Interviewer: How does the starting design, a 68-residue minibinder, sit on its target, tetratricopeptide repeat protein 38-like?

Target, possibly a single domain: MSKSWRDCKAWVDYGIPLTTTSNEASKLFDASLTQYVGWYNEESLGGLEATCVKTVEADPNFVMGHVIKNGLDVLGTGRTIRLDQEFDKDIKRMVSLAESNGITDRERKHVNAVRLWAEG

Starting binder: MERMLERMLRMLRFERDALDMFIYLGRPVADDERSRRNIEEAKKRLKEVEKEIEIVEKMLEEVRRANQ

Computed backbone of the complex, before any changes:
Amino acid sequence: MSKSWRDCKAWVDYGIPLTTTSNEASKLFDASLTQYVGWYNEESLGGLEATCVKTVEADPNFVMGHVIKNGLDVLGTGRTIRLDQEFDKDIKRMVSLAESNGITDRERKHVNAVRLWAEG
Amino acid sequence: MERMLERMLRMLRFERDALDMFIYLGRPVADDERSRRNIEEAKKRLKEVEKEIEIVEKMLEEVRRANQ
Repeated sequence: MSKSWRDCKAWVDYGIPLTTTSNEASKLFDASLTQYVGWYNEESLGGLEATCVKTVEADPNFVMGHVIKNGLDVLGTGRTIRLDQEFDKDIKRMVSLAESNGITDRERKHVNAVRLWAEG
Repeated sequence: MERMLERMLRMLRFERDALDMFIYLGRPVADDERSRRNIEEAKKRLKEVEKEIEIVEKMLEEVRRANQ
């Protein structure tokens, strides 16, 4: 990546510590949000959807990585768990990780919101 | 009327939660003018949605009271 994306320390310094120890996942999370907020696709990363997938692959236990990936799936495509068994698995994985990992109250709010969105 | 208002409220609460998350997570990464503008527009829309929720909640309360 030619742009200097924010690593875990940068997120802590901003005051929003991510629940991952992977600097690669942290940077990909930044890149996902940057592309979404800026309404563009970063070609070097394969675009927003690919960046979200890479974030979860870099740290499969990173709850907020799953939240962003699944949340953008609902908002961008209207996927629901009623009509999509693979998405149901993704949502269940996100919820399971949120229950087994220490996450903040704010992160729990986001998990719950995305789960409800996915239920349709 | 009651069911229509309940659906409207669900959709508005969905939008409110989406906007809240967008603003919160987007703030640290909004480095350019377009991104900053998108965050500000989301904040304005959030205020509008919050007012719409209050209106729909009042209408729903009145309809439910009338149906007792």

Designer: All structures and outcomes here are computed predictions, not measurements. On the binder's first helix, Phe14, Ala18 and Met21 meet target Trp117, Asp20 pairs with target Arg106 and Lys109, and Pro28 rests against target Trp11 and Tyr14. After a loop, the second helix covers target Val37 and Trp39.

Interviewer: Is predicted binding diminished by p.Phe14Asn, p.Asp31Trp and p.Glu54Arg?

Designer: No, it is enhanced, and this becomes the working design. Asn14 gives up phenylalanine's contacts with target Val74 and Leu75 but keeps Trp117, adding a backbone hydrogen bond. Loop residue 31 trades a salt bridge with target Arg6 for contact with Lys3, while position 54 stays off the interface. No single change can be credited.

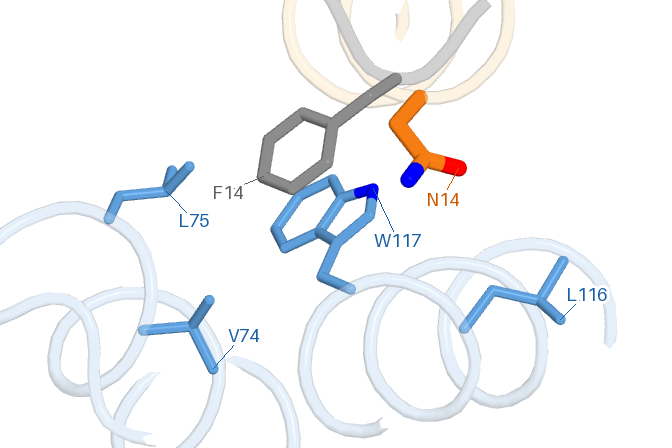
The p.Phe14Asn change, old side chain gray and new orange, with target Val74, Leu75, Leu116 and Trp117 in blue. The close-ups each come from a single predicted structure, whose polar contacts are dashed; a bond that most other predictions lack is treated as absent in the text.

Interviewer: Do p.Ala18Met, p.Trp31Leu, p.Arg34Val and p.Ile39Val make a better binder?

Designer: Yes, a better predicted binder, and all four carry forward. Ala18 reaches only target Trp117, whereas Met18 also reaches Leu75, Ala113 and Val114, plausibly filling a hydrophobic hollow. The other three positions lose most or all of their contact.

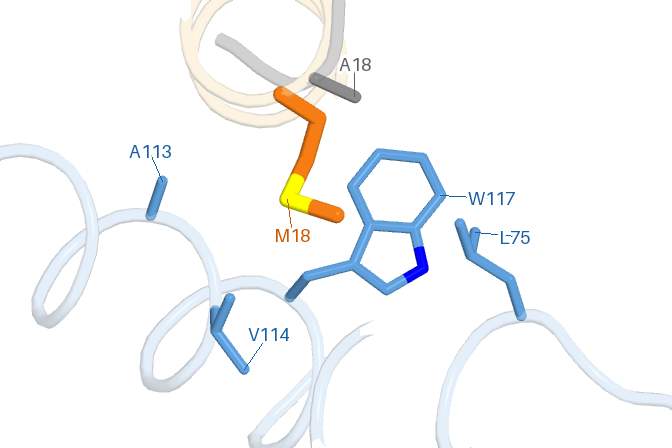
Binder p.Ala18Met beside target Leu75, Ala113, Val114 and Trp117.

Interviewer: Does binding rise after p.Arg10Val, p.Met18Tyr, p.Asp20His and p.Met21Gln?

Designer: No, it is predicted to fall sharply, with no reliable placement. Possible costs include Met18's fit, Asp20's salt bridges and Met21's nonpolar contact with target His110 and Val114.

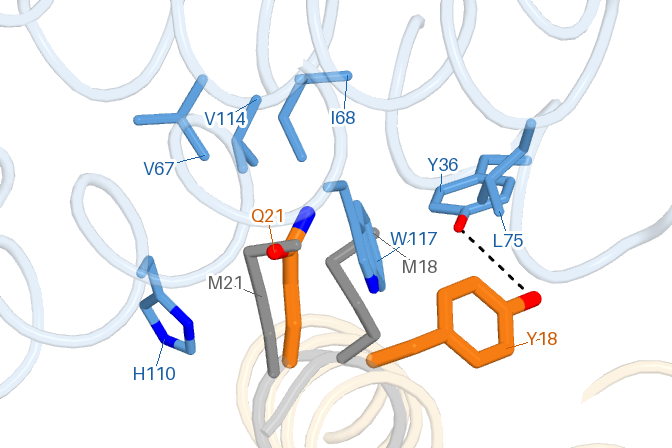
Binder p.Met18Tyr and p.Met21Gln near target Leu75, His110, Val114 and Trp117.

Interviewer: Is binding diminished with p.Glu15Ala, p.Asp20Ala, p.Val34Ala and p.Ser35Trp?

Designer: Yes, greatly in the prediction, and the pose is uncertain. Alanine cannot replace Asp20's charge, and tryptophan may crowd the spot where the small Ser35 meets target Val37.

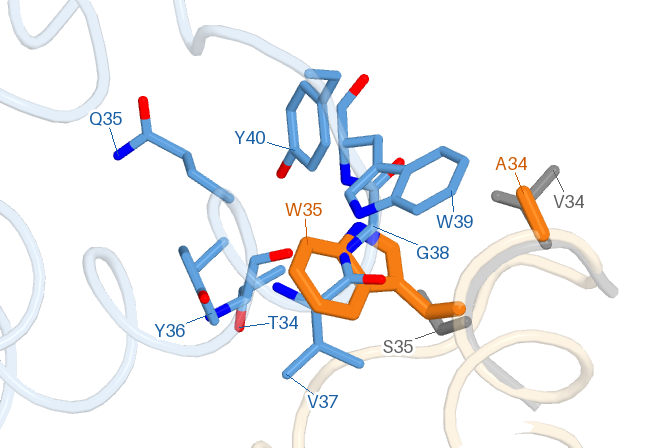
Binder p.Ser35Trp and p.Val34Ala, overlaid on the earlier pose, near target Val37, Gly38 and Trp39.

Interviewer: Do p.Asn14Val, p.Ser35Ala and p.Asn38Ile improve on the working design?

Designer: No, they give a much poorer predicted binder. Positions 14 and 35 keep their partners. Ile38, however, loses asparagine's hydrogen bond to the target's Val37 backbone and its contact with Trp39, a likely cost. Binder Asp20 also parts from target Lys109.

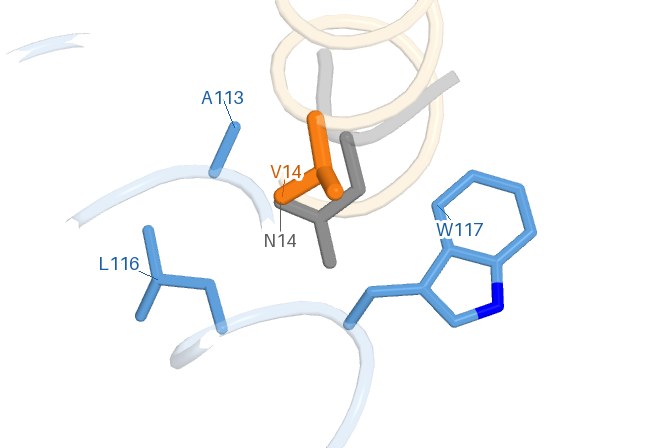
Binder p.Asn14Val beside target Ala113, Leu116 and Trp117.

Interviewer: Does binding rise with p.Asp20Glu, p.Phe22Ala, p.Leu31Asp and p.Val34Arg?

Designer: No, modelled binding drops steeply, leaving no trustworthy pose. Ala22 lacks the ring that covers target Tyr36 and Val37, and the longer Glu20 may misplace its charge.

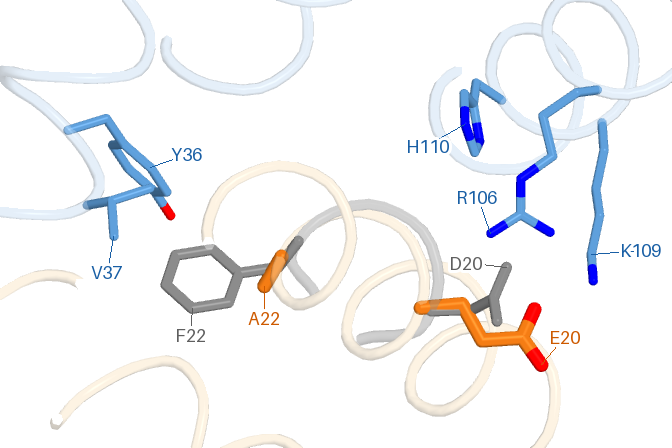
Binder p.Phe22Ala and p.Asp20Glu, overlaid on the earlier pose, near target Tyr36, Val37, Arg106 and Lys109.

Interviewer: Do p.Glu15Ile, p.Val34Gly and p.Ser35Arg diminish binding?

Designer: Yes, predicted binding is far weaker, and the placement unclear. Glycine may loosen the second helix, while arginine may be too large beside target Val37.

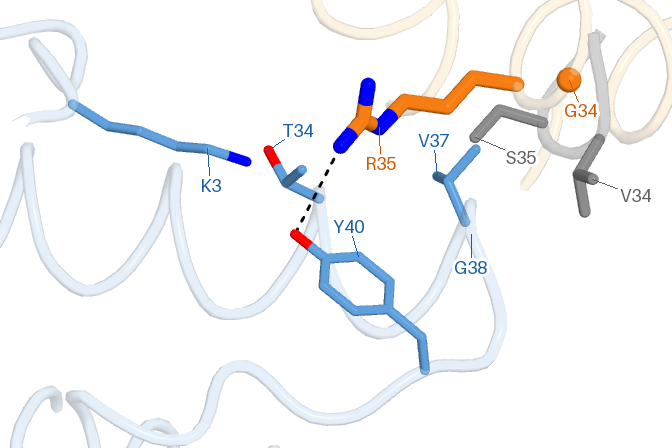
Binder p.Ser35Arg and p.Val34Gly near target Thr34, Val37 and Gly38.

Interviewer: Is the design with p.Asn14Thr, p.Glu15Asp, p.Gly26Pro and p.Arg27Glu a better binder?

Designer: No, it is computed to be far poorer, without a dependable pose. Proline may distort the first helix at position 26, and the changes at 14 and 15 could disturb packing against target Trp117.

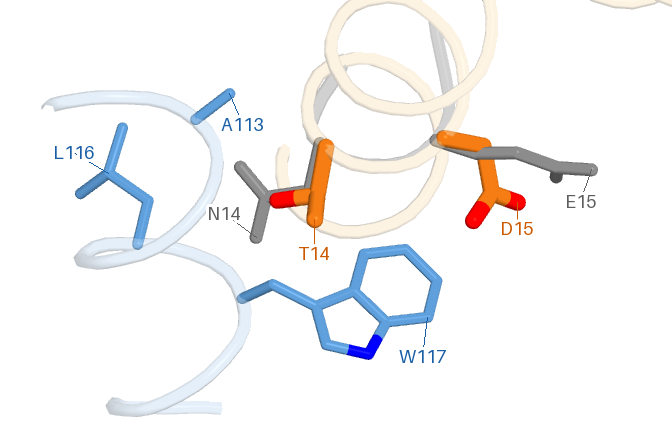
Binder p.Asn14Thr and p.Glu15Asp, overlaid on the earlier pose, near target Leu116 and Trp117.

Interviewer: Tell me whether binding rises after p.Arg10Gln, p.Asn14Ala, p.Asp20Ile and p.Tyr24Asn.

Designer: No, a large fall is predicted. Ile20 forfeits the salt bridges, Asn24 only grazes tyrosine's target partners Ile16 and Arg106, and Met18 leaves target Leu75 and Trp117. New contacts, including Gln10 with target Leu116, apparently cannot compensate.

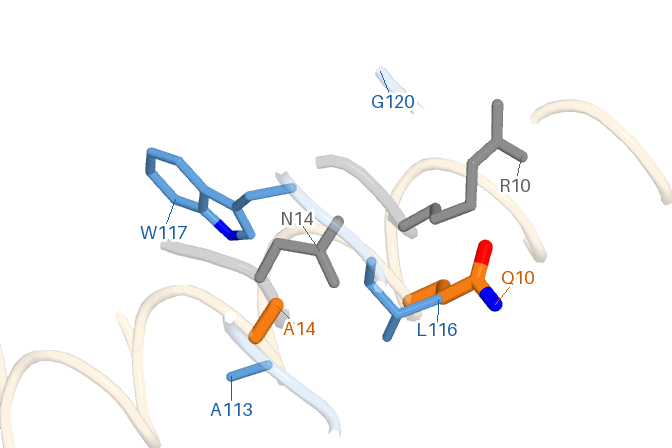
Binder p.Asn14Ala and p.Arg10Gln near target Ala113, Leu116 and Trp117.

Interviewer: Is binding diminished by p.Met18Ala, p.Leu31Asp, p.Val39Ile and p.Arg54Glu?

Designer: Yes, it is predicted to weaken. These reversions restore Asp31's salt bridge to target Arg6 and Ile39's contact with target Val37, but Ala18 retains only target Trp117. That supports a role for methionine's reach without isolating it.

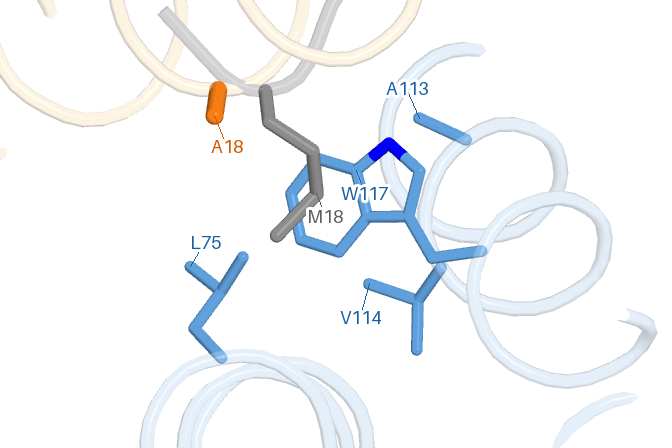
Binder p.Met18Ala beside target Leu75, Ala113, Val114 and Trp117.

Interviewer: Do p.Met21Leu, p.Tyr24Arg, p.Arg27Tyr and p.Val29Trp give a better binder?

Designer: No, a far poorer one is predicted, with no settled pose. Tryptophan may not fit where Val29 meets target Leu33, Thr34 and Val37, and Arg24 could repel target Arg106.

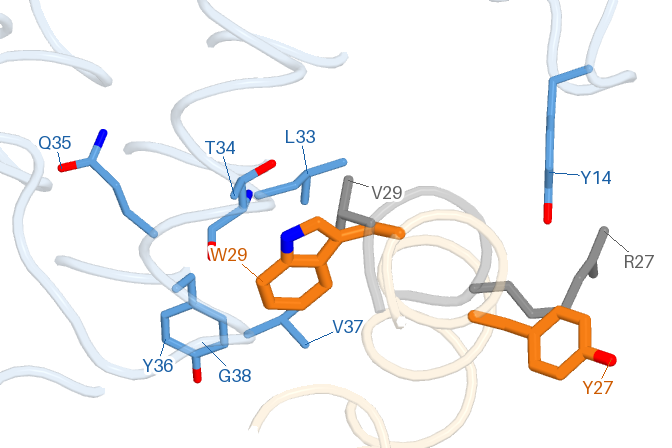
Binder p.Val29Trp and p.Arg27Tyr, overlaid on the earlier pose, near target Tyr14, Leu33 and Val37.

Interviewer: Does binding rise after p.Asn14Leu, p.Met21Leu, p.Pro28Tyr and p.Asn38Ile?

Designer: No, computed binding falls heavily, and the new contacts are uncertain. Tyrosine may overfill Pro28's seat among target Trp11, Tyr14 and Ile16, and Ile38 again lacks a hydrogen-bonding side chain.

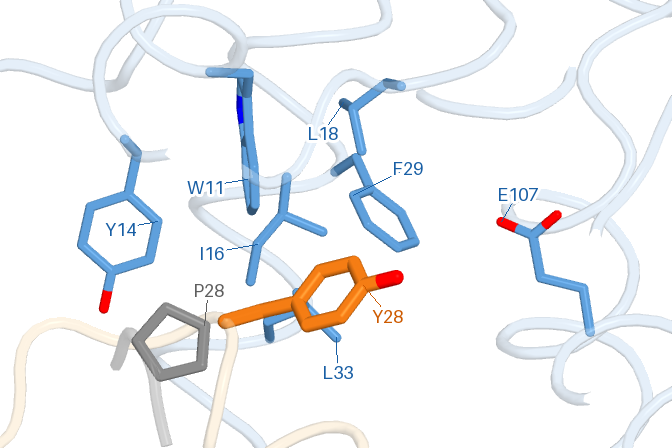
Binder p.Pro28Tyr near target Trp11, Tyr14 and Ile16.

Interviewer: Is binding diminished with p.Glu15Ser, p.Phe22Tyr, p.Arg27Leu and p.Pro28Met?

Designer: Yes, severely in the prediction. Tyr22 and Leu27 gain hydrogen bonds to target Val37 and Tyr14, respectively. Met28 exchanges target Tyr14 for Leu33, while binder Tyr24 and Val29 lose target Ile16 and Thr34. These mixed shifts don't explain so large a drop.

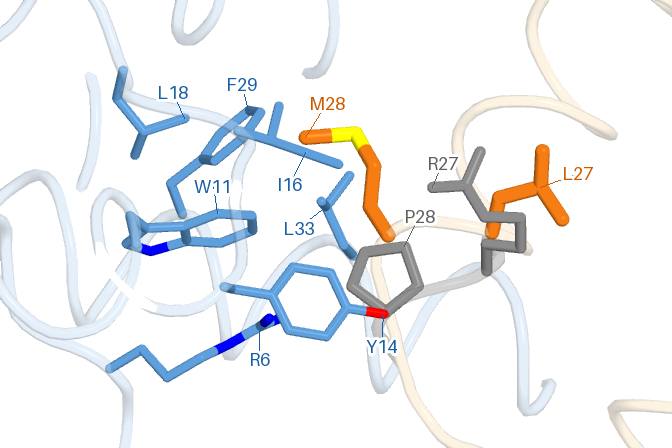
Binder p.Pro28Met and p.Arg27Leu near target Trp11, Tyr14, Ile16 and Leu33.

Interviewer: Do p.Phe22Tyr, p.Leu25Ile, p.Pro28Phe and p.Val39Ile beat the working design?

Designer: No, predicted binding is much poorer, with no convincing pose. Replacing the compact Pro28 is again suspect, and isoleucine's branching may spoil Leu25's fit against target Leu33.

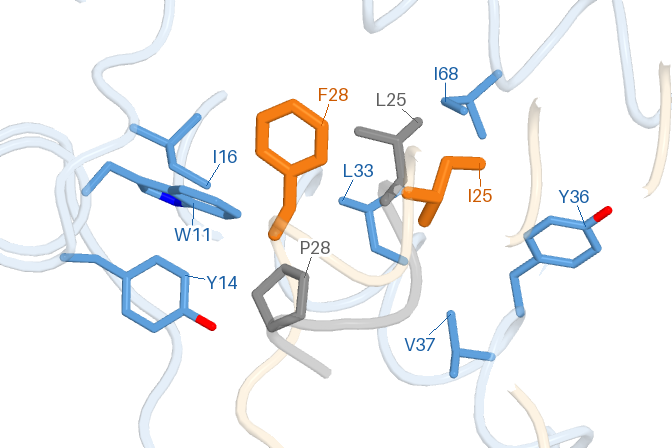
Binder p.Pro28Phe and p.Leu25Ile near target Trp11, Tyr14 and Leu33.

Interviewer: Does binding rise with p.Met18Phe, p.Asp20Tyr, p.Phe22Leu and p.Asn38Trp?

Designer: No, it is expected to plunge, and the binder cannot be placed reliably. Tyr20 removes the charge facing target Arg106 and Lys109, and a rigid ring may fit position 18 less well than flexible methionine.

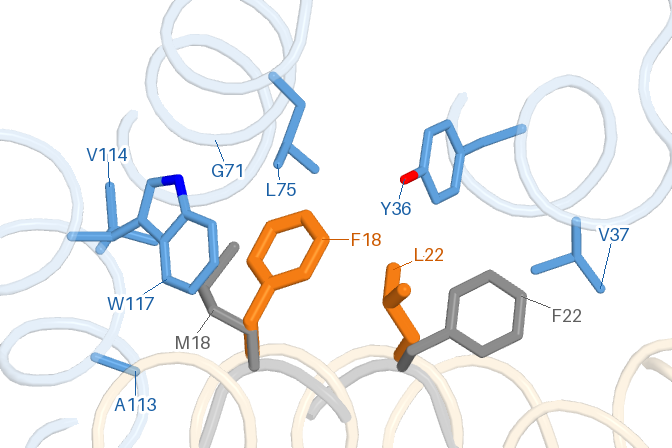
Binder p.Met18Phe and p.Phe22Leu, overlaid on the earlier pose, near target Tyr36, Leu75 and Trp117.

Interviewer: Do p.Asn14Met, p.Phe22Met and p.Tyr24Glu diminish binding?

Designer: Yes, modelled binding declines. Met14 keeps the same partners, while Met22 loses target Val37. Glu24 leaves target Ile16 and bonds with Arg106 and His110, but binder Asp20 loses its own bridge to that arginine, so the two acids may compete.

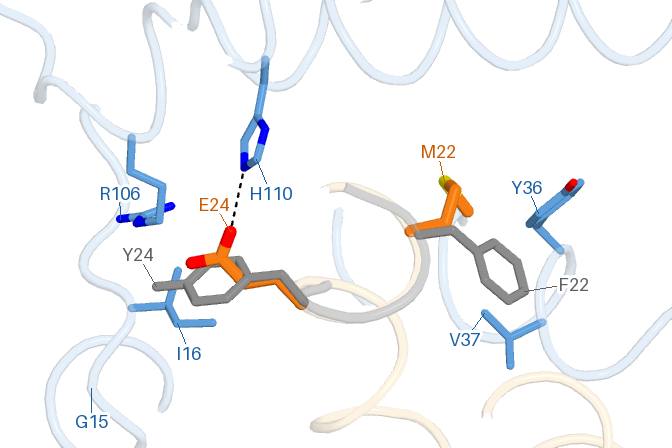
Binder p.Tyr24Glu and p.Phe22Met near target Ile16, Tyr36, Arg106 and His110.

Interviewer: Do p.Met4Glu, p.Phe22Leu, p.Asn38Trp and p.Lys44Arg make a better binder?

Designer: Yes, a better predicted binder, and it becomes the working design. Trp38 gives up asparagine's hydrogen bond but spreads across target Tyr36, Val37 and Trp39. Leu22 keeps target Tyr36 and releases Val37, perhaps making room. Positions 4 and 44 lie outside the interface, so the other pair probably matters more, though neither is isolated.

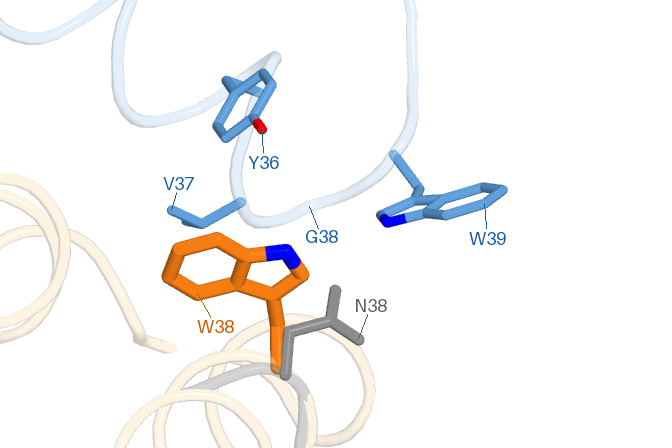
Binder p.Asn38Trp beside target Tyr36, Val37, Gly38 and Trp39.

Interviewer: Which design is best overall?

Designer: That one, with a confidently modelled interface and far better predicted binding than the start. It carries p.Met4Glu, p.Phe14Asn, p.Ala18Met, p.Phe22Leu, p.Asp31Leu, p.Arg34Val, p.Asn38Trp, p.Ile39Val, p.Lys44Arg and p.Glu54Arg.

Its sequence: MERELERMLRMLRNERDMLDMLIYLGRPVALDEVSRRWVEEAKRRLKEVEKEIRIVEKMLEEVRRANQ

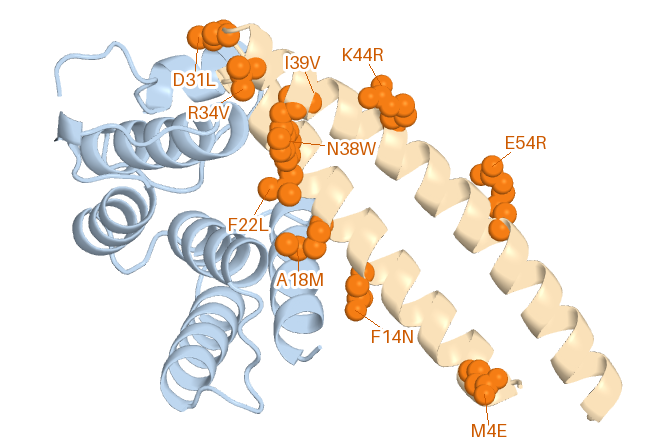
The final complex, target pale blue and binder pale orange, with side chains that differ from the start as orange spheres.

Interviewer: What does this target want from a binder?

Designer: The predictions favor hydrophobic packing from both helices. That means flexible methionines at 18 and 21 around target Val114, with Met18 reaching Leu75 and Trp117, and a broad aromatic at 38 alongside leucine at 22 over target Tyr36. They also favor keeping aspartate at 20 and tyrosine at 24 by target Arg106, aliphatic residues at 25 and 29 against target Leu33, and proline at 28 by target Trp11 and Tyr14.

They disfavor designs with rings at 18, bulk at 35, isoleucine at 38, or replacements for Asp20 or Pro28. Because the changes come in groups, these preferences are inferences, and context matters: even Leu22 with Trp38 fares badly when accompanied by Phe18 and Tyr20.